Our target is the RNA polymerase subunit sigma-70 from the Terrabacteria group, possibly just one domain of it.

Target sequence: MTYDDVLLLLEAPGLALRDLAAATERYERAFTRVAGGAIRYDKENVQGGGGDPDMPLIMVAQRSIELDEAQRAYTVAVEAAEHAIGILPDWRKQFVLASRYVDTPALTWPQIAEALGLSLRQTYRMKNNAINDICKMTDGRVLAAVS

Starting nanobody, numbered sequentially along the chain: QVQLVESGGGLVQAGGSLRLSCAASGNVNHVPSMGWYRQTPGSQRELVATIGRFARRSAGNTNYVDSVKGRFTISGDNAKNTVYLQMSSLKPEDTAVYYCNLRGYDAGASEFQDYWGQGTQVTVSS

Predicted complex (target, then binder):
Amino acid sequence: MTYDDVLLLLEAPGLALRDLAAATERYERAFTRVAGGAIRYDKENVQGGGGDPDMPLIMVAQRSIELDEAQRAYTVAVEAAEHAIGILPDWRKQFVLASRYVDTPALTWPQIAEALGLSLRQTYRMKNNAINDICKMTDGRVLAAVS
Amino acid sequence: QVQLVESGGGLVQAGGSLRLSCAASGNVNHVPSMGWYRQTPGSQRELVATIGRFARRSAGNTNYVDSVKGRFTISGDNAKNTVYLQMSSLKPEDTAVYYCNLRGYDAGASEFQDYWGQGTQVTVSS
Repeated sequence: MTYDDVLLLLEAPGLALRDLAAATERYERAFTRVAGGAIRYDKENVQGGGGDPDMPLIMVAQRSIELDEAQRAYTVAVEAAEHAIGILPDWRKQFVLASRYVDTPALTWPQIAEALGLSLRQTYRMKNNAINDICKMTDGRVLAAVS
Repeated sequence: QVQLVESGGGLVQAGGSLRLSCAASGNVNHVPSMGWYRQTPGSQRELVATIGRFARRSAGNTNYVDSVKGRFTISGDNAKNTVYLQMSSLKPEDTAVYYCNLRGYDAGASEFQDYWGQGTQVTVSS
């Protein structure tokens, strides 16, 4: 894998988590409308098919499918990133990449530097070295999802 | 705070097997590793095995002291926040109190913390 391939793999959990949060919020809004009684089923408003009593429940079901898809995508992204990180022998390199790209909430680079007793520059160097190590160890190989 | 509870110790004859378990509870964010140590009276705690956080999902980043290589296996179960030590071909020399260790970053204190279980006795009779 190239450096950029590894970086994309590492960044995928954060992007998928953002998508999962959005899908969760959309589901919760749709569910709240049904559960809170905000939906009007028997009212004077009949234009535009507003008389369909099943539309709010259909929306909840649709949002639930989207939520499940977002959860699966997040799980896959995390598993792929963790597999790549897990091949590293150096626990500091594992900590740098996992704390930045996989764990929630993500640590900032200054927080990671403080945790390891390193300068910010040394921390970025350790990140780059960790990514380069993954590149070397996966050269000519395709990373598989962990079990 | 993090709490560790060991189980699975006991008395076993030489050549026998035991499986130790360590369940972690509490706030376990940013955990780089877990491990097993052992101690006999009058001695310091000795590292037995460590497992990197990601190897708990699969075979991977594990380390063993030479005296247990090939006999002991450390593994993990992320769903239960649990690590295991499978001990086989036990010898009287393996008799000790076994301690679970979790090393984690505490963002509030801005430092790594080592957390220890209460210990579980393993006794191997001849």

Every structure and every change in binding we discuss is a computer prediction, and none has been measured.

## Candidate 1: A107->P

We begin in the binder's CDR3 with A107->P. We cannot say what the alanine touches, because the starting design has no reliably placed complex.

Predicted affinity turns out higher, and we keep the mutation. The binder now settles into a definite pose, with its proline against the target's L107. Proline restricts the backbone, so it may steady the loop while offering the leucine a small nonpolar surface.

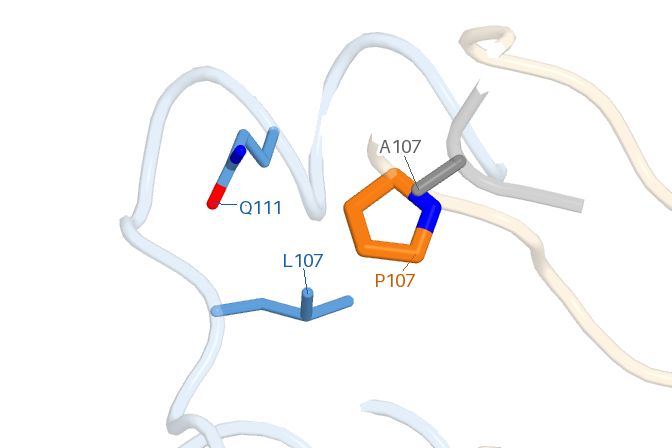
A107->P beside target L107 and Q111, with the old side chain gray, the new one orange and target residues blue. These views use one predicted model apiece and draw its polar contacts as dashes; the description keeps to bonds found in a majority of the models.

## Candidate 2: R53->F

Now to CDR2, where the binder's R53 forms salt bridges with target E82 and D103. We replace it with phenylalanine.

The variant is predicted to be a far worse binder than the best design so far, and its pose becomes uncertain. A neutral ring cannot pair with two acidic side chains, which probably explains the loss.

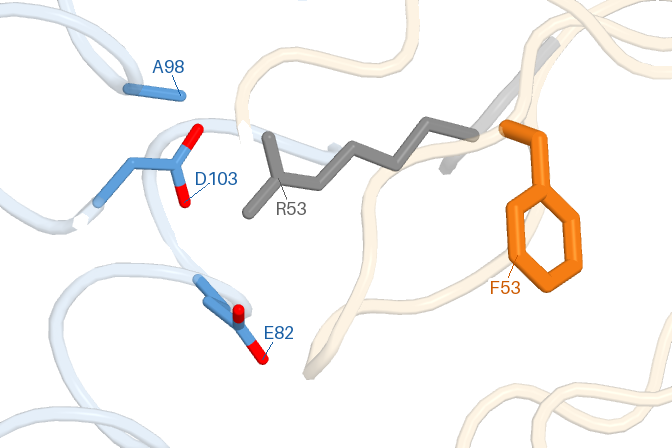
R53->F laid onto the earlier design's pose, with target E82, A98 and D103.

## Candidate 3: S58->Y

Further along CDR2 we try S58->Y. The serine only grazes target G86, L88 and P89.

This produces essentially no net change in computed binding, so serine stays. The tyrosine does rest against target G86 and I87, but notice that a new contact need not bring a gain.

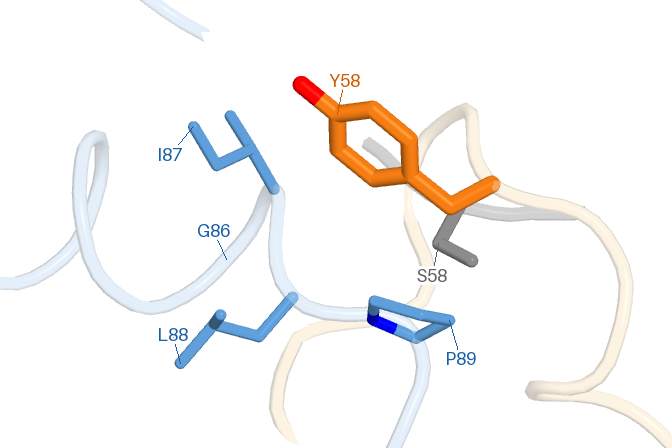
S58->Y with target G86, I87, L88 and P89.

## Candidate 4: R53->Y

We return to the binder's R53, the partner of target E82 and D103, and put in tyrosine.

The binder is expected to be much less able to bind, and it can no longer be placed with confidence. Tyrosine can donate a hydrogen bond, but that is apparently no substitute for a positive charge.

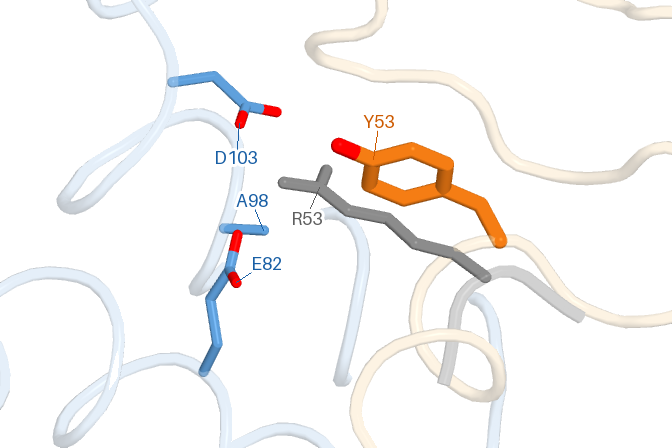
R53->Y laid onto the earlier design's pose, with target E82, A98 and D103.

## Candidate 5: Y105->H

In CDR3, the binder's Y105 lies against target F95, L107 and A115. Here it becomes histidine.

Predicted affinity comes out far lower, with no dependable pose. Histidine is still a ring, but a smaller and more polar one, and it likely covers this hydrophobic patch poorly.

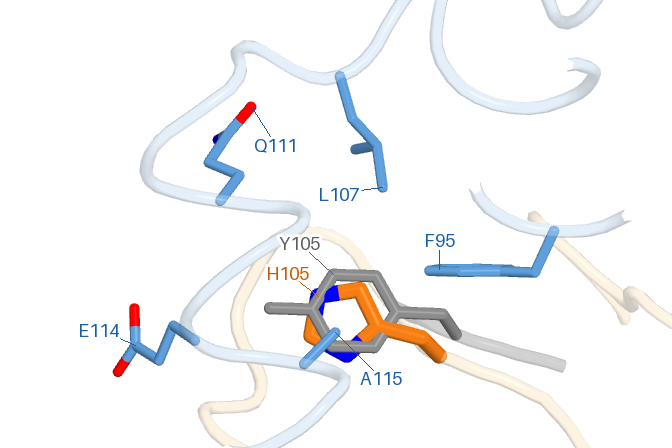
Y105->H with target F95, L107, Q111, E114 and A115.

## Candidate 6: R53->I

Next, isoleucine takes the place of the CDR2 arginine that bridges target E82 and D103.

The model makes this a worse binder than the best design so far, again without a trustworthy pose. The drop is milder than with the rings, but all three replacements remove the charge, and that seems the common cause. We keep arginine.

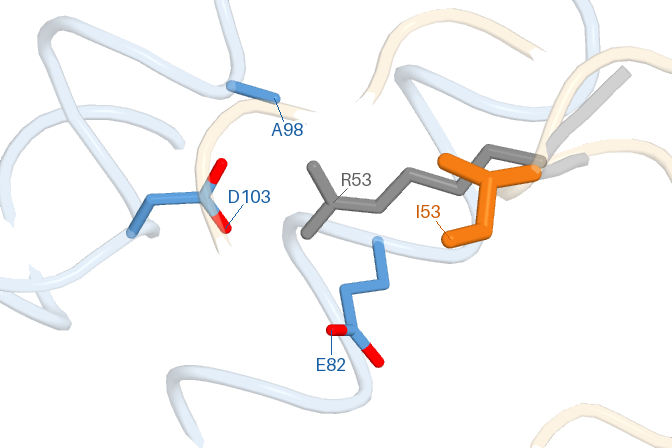
R53->I with target E82, A98 and D103.

## Candidate 7: Y105->R

Now we put arginine at binder position 105, where tyrosine covers target F95, L107 and A115.

This produces a large loss in predicted binding and leaves the pose unresolved. Target E114 is nearby, but a flexible, charged side chain is presumably a poor match for the nonpolar surface itself.

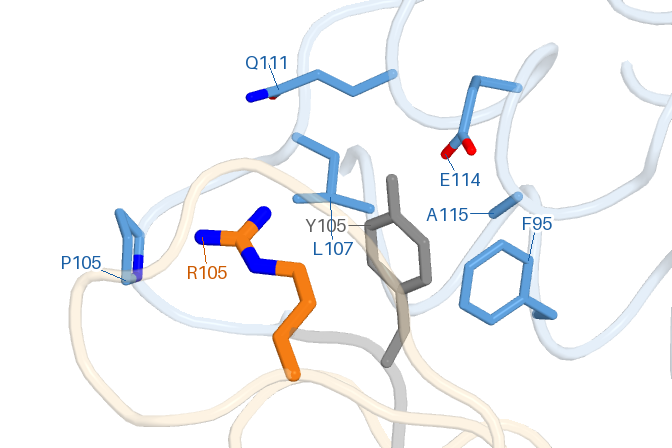
Y105->R with target F95, P105, L107, Q111, E114 and A115.

## Candidate 8: G104->R

One position earlier in CDR3, we make G104->R. The glycine has no consistent contact with the target.

The binder is predicted to be much better able to bind, and we carry this forward. Yet the arginine has no consistent contact either. Elsewhere, binder N29 gains a contact with target T104, and binder R57 loses one with G86. Replacing a flexible glycine may help organize the loop, but the contacts alone do not explain a gain this large.

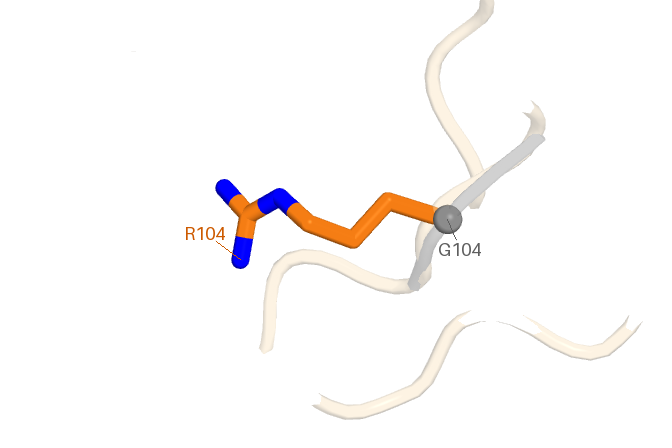
G104->R, with no target residue close enough to draw.

## Candidate 9: H30->Y

In CDR1 we try H30->Y. The histidine sits against target S99, D103 and L107 and hydrogen-bonds to S99 and to the backbone of P105. Its own backbone bonds to D103.

Computed affinity turns out higher, so tyrosine joins the best design so far. The hydrogen bond to S99 goes, the other interactions remain, and binder R57 now touches target H83. The larger ring may fill this site better, enough to outweigh the lost bond.

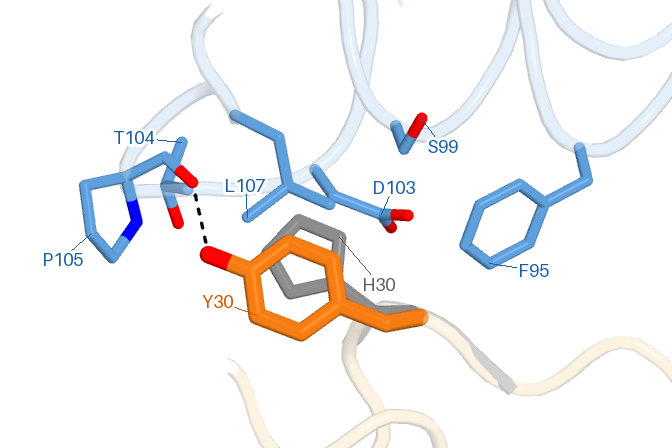
H30->Y with target F95, S99, D103, T104, P105 and L107.

## Candidate 10: F112->L

Back in CDR3, the binder's F112 nestles against target W91, F95 and A115. We change it to leucine.

The variant is predicted to bind far worse than the best design so far, and has no clear pose. Leucine is hydrophobic too, so the two target aromatics probably call for the breadth of a flat ring.

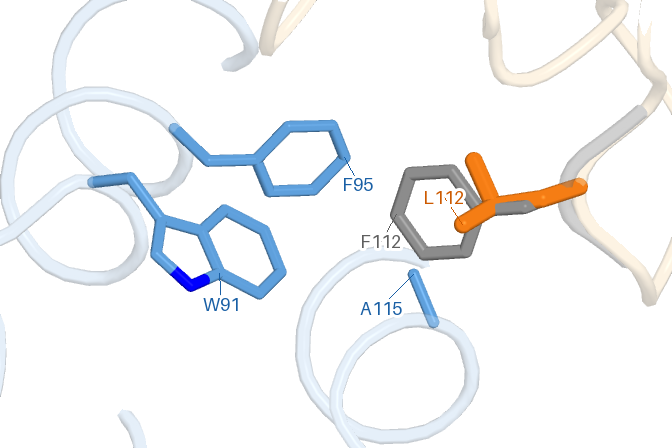
F112->L laid onto the earlier design's pose, with target W91, F95 and A115.

## Candidate 11: P32->L

The binder's P32, in CDR1, touches that same target W91. Here too we try leucine.

We see about the same modelled binding, and proline stays. Leucine keeps the W91 contact and also reaches target F95. Perhaps the extra packing only offsets the loss of proline's rigidity.

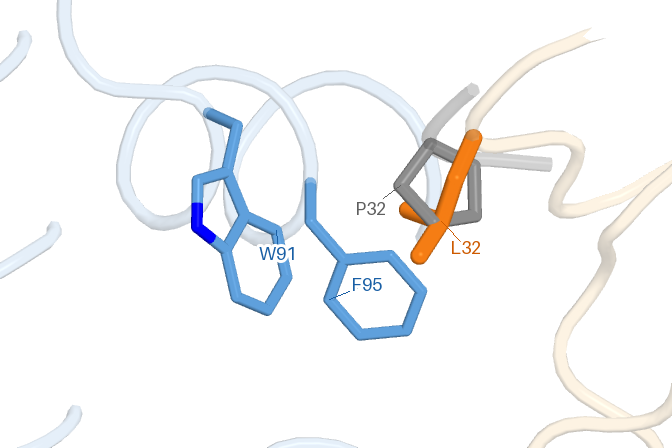
P32->L with target W91 and F95.

## Candidate 12: P107->W

We revisit binder position 107 in CDR3, where proline leans on target L107, and substitute tryptophan.

This is expected to leave the binder far less able to bind. Tryptophan still touches the leucine, but the pose shifts and binder F112 loses its contact with target A115. The bulk, or the freer backbone, probably disturbs the loop's fit.

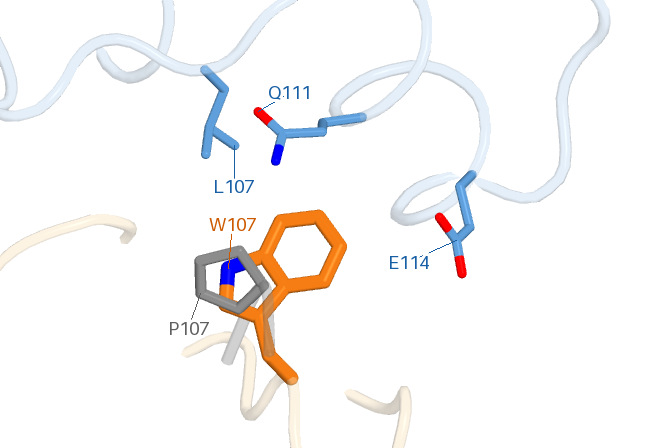
P107->W with target L107, Q111 and E114.

## Candidate 13: Q113->E

Next is Q113->E in the binder's CDR3. The glutamine makes no lasting contact with the target.

Predicted affinity is practically unchanged, and we retain glutamine. Glutamate finds no steady partner either, so the added charge seems to matter little here.

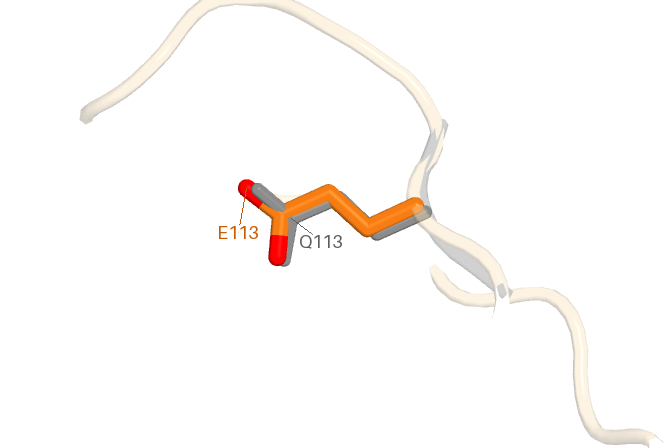
Q113->E, with no target residue near enough to show.

## Candidate 14: Y30->P

Now proline replaces Y30 in CDR1. The tyrosine rests on target S99, D103 and L107, and hydrogen-bonds to the backbone of P105 and, through its own backbone, to D103.

The prediction is a much worse binder than the best design so far, with no settled pose. Proline lacks both the aromatic ring and a backbone NH, so it likely gives up packing and hydrogen bonding together.

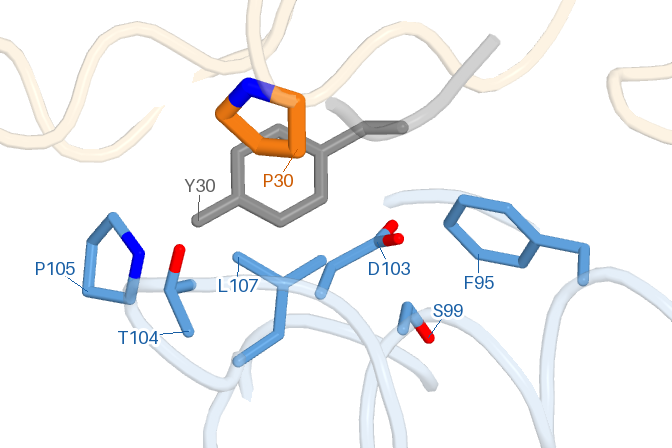
Y30->P with target F95, S99, D103, T104, P105 and L107.

## Candidate 15: V28->L

Also in CDR1, we make V28->L. The valine has no regular contact with the target.

The mutation makes no real difference to computed binding, so valine remains. Leucine does not engage the target either, which fits a position outside the interface.

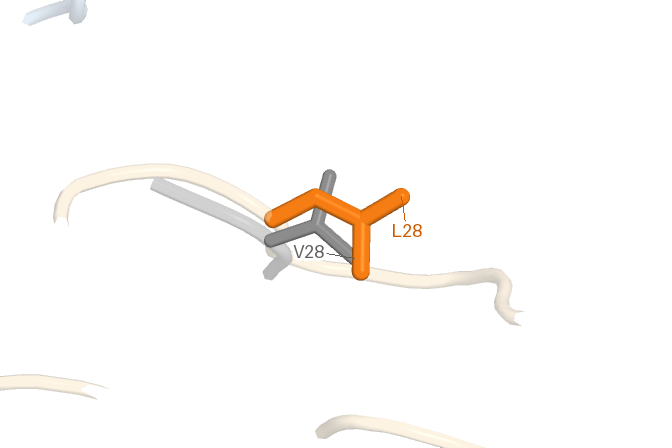
V28->L, with no target residue within drawing range.

## Candidate 16: Y105->L

At binder position 105, we swap the tyrosine lying on target F95, L107 and A115 for leucine.

The binder is predicted to be far less able to bind, and the pose is again in doubt. As at position 112, hydrophobicity alone appears insufficient, and size and shape seem to count.

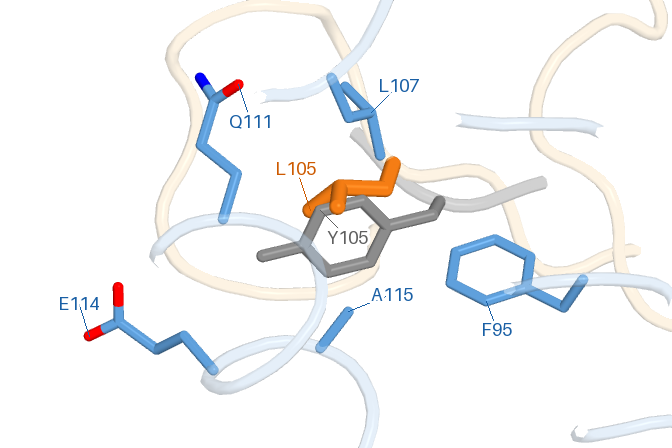
Y105->L with target F95, L107, Q111, E114 and A115.

## Candidate 17: Y105->F

With Y105->F, we remove just the hydroxyl from the CDR3 ring that meets target F95, L107 and A115.

Predicted affinity turns out about the same, and tyrosine stays. Phenylalanine preserves all of those contacts. Taken with histidine, arginine and leucine, this suggests that the six-membered aromatic ring matters and the hydroxyl is dispensable.

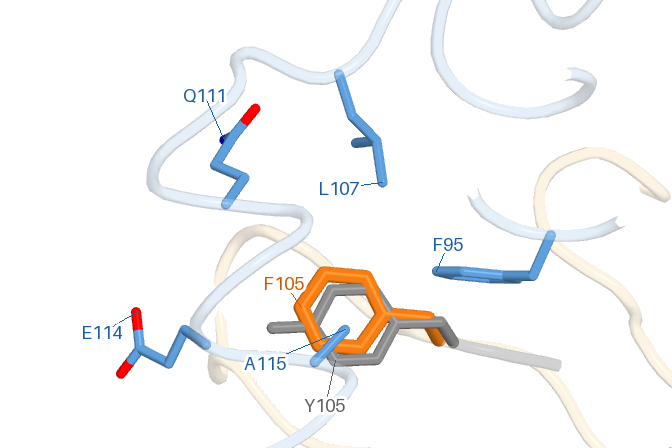
Y105->F with target F95, L107, Q111, E114 and A115.

## What this target wants

The best design overall carries H30->Y/G104->R/A107->P. It has a confident interface and is predicted to bind far better than the starting nanobody.

Its sequence is: QVQLVESGGGLVQAGGSLRLSCAASGNVNYVPSMGWYRQTPGSQRELVATIGRFARRSAGNTNYVDSVKGRFTISGDNAKNTVYLQMSSLKPEDTAVYYCNLRRYDPGASEFQDYWGQGTQVTVSS

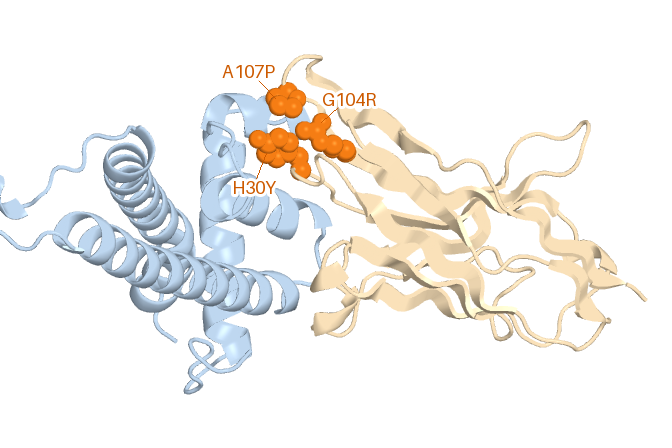
The whole final complex, with the target pale blue, the binder pale orange and the side chains that differ from the start as orange spheres.

So what do the predictions favor? First, aromatic rings over the target's hydrophobic patch of W91, F95, L107 and A115: tyrosine or phenylalanine at binder position 105, and phenylalanine at 112. Beside them, they favor a compact proline at binder 107, while position 32 accepts proline or leucine.

Second, they favor arginine at binder 53, facing the target's acidic residues. In the final complex its salt bridge is with D103. Third, they favor tyrosine at binder 30, which combines packing with hydrogen bonds to the target's D103 and P105. They also strongly prefer arginine to glycine at binder 104, apparently for an indirect reason.

Other binder residues complete the interface, though we have not varied them. F54 lies across target E82, I85, G86, Q94 and A98, R57 rests on E82 and H83, N29 hydrogen-bonds to the backbone of T104, and S110 to E114.

The predictions argue against removing the charge at binder 53, giving up the six-membered rings at 105 and 112, putting proline at 30, or crowding 107 with tryptophan. The mutations tried at 28, 58 and 113, away from the heart of the interface, make little predicted difference.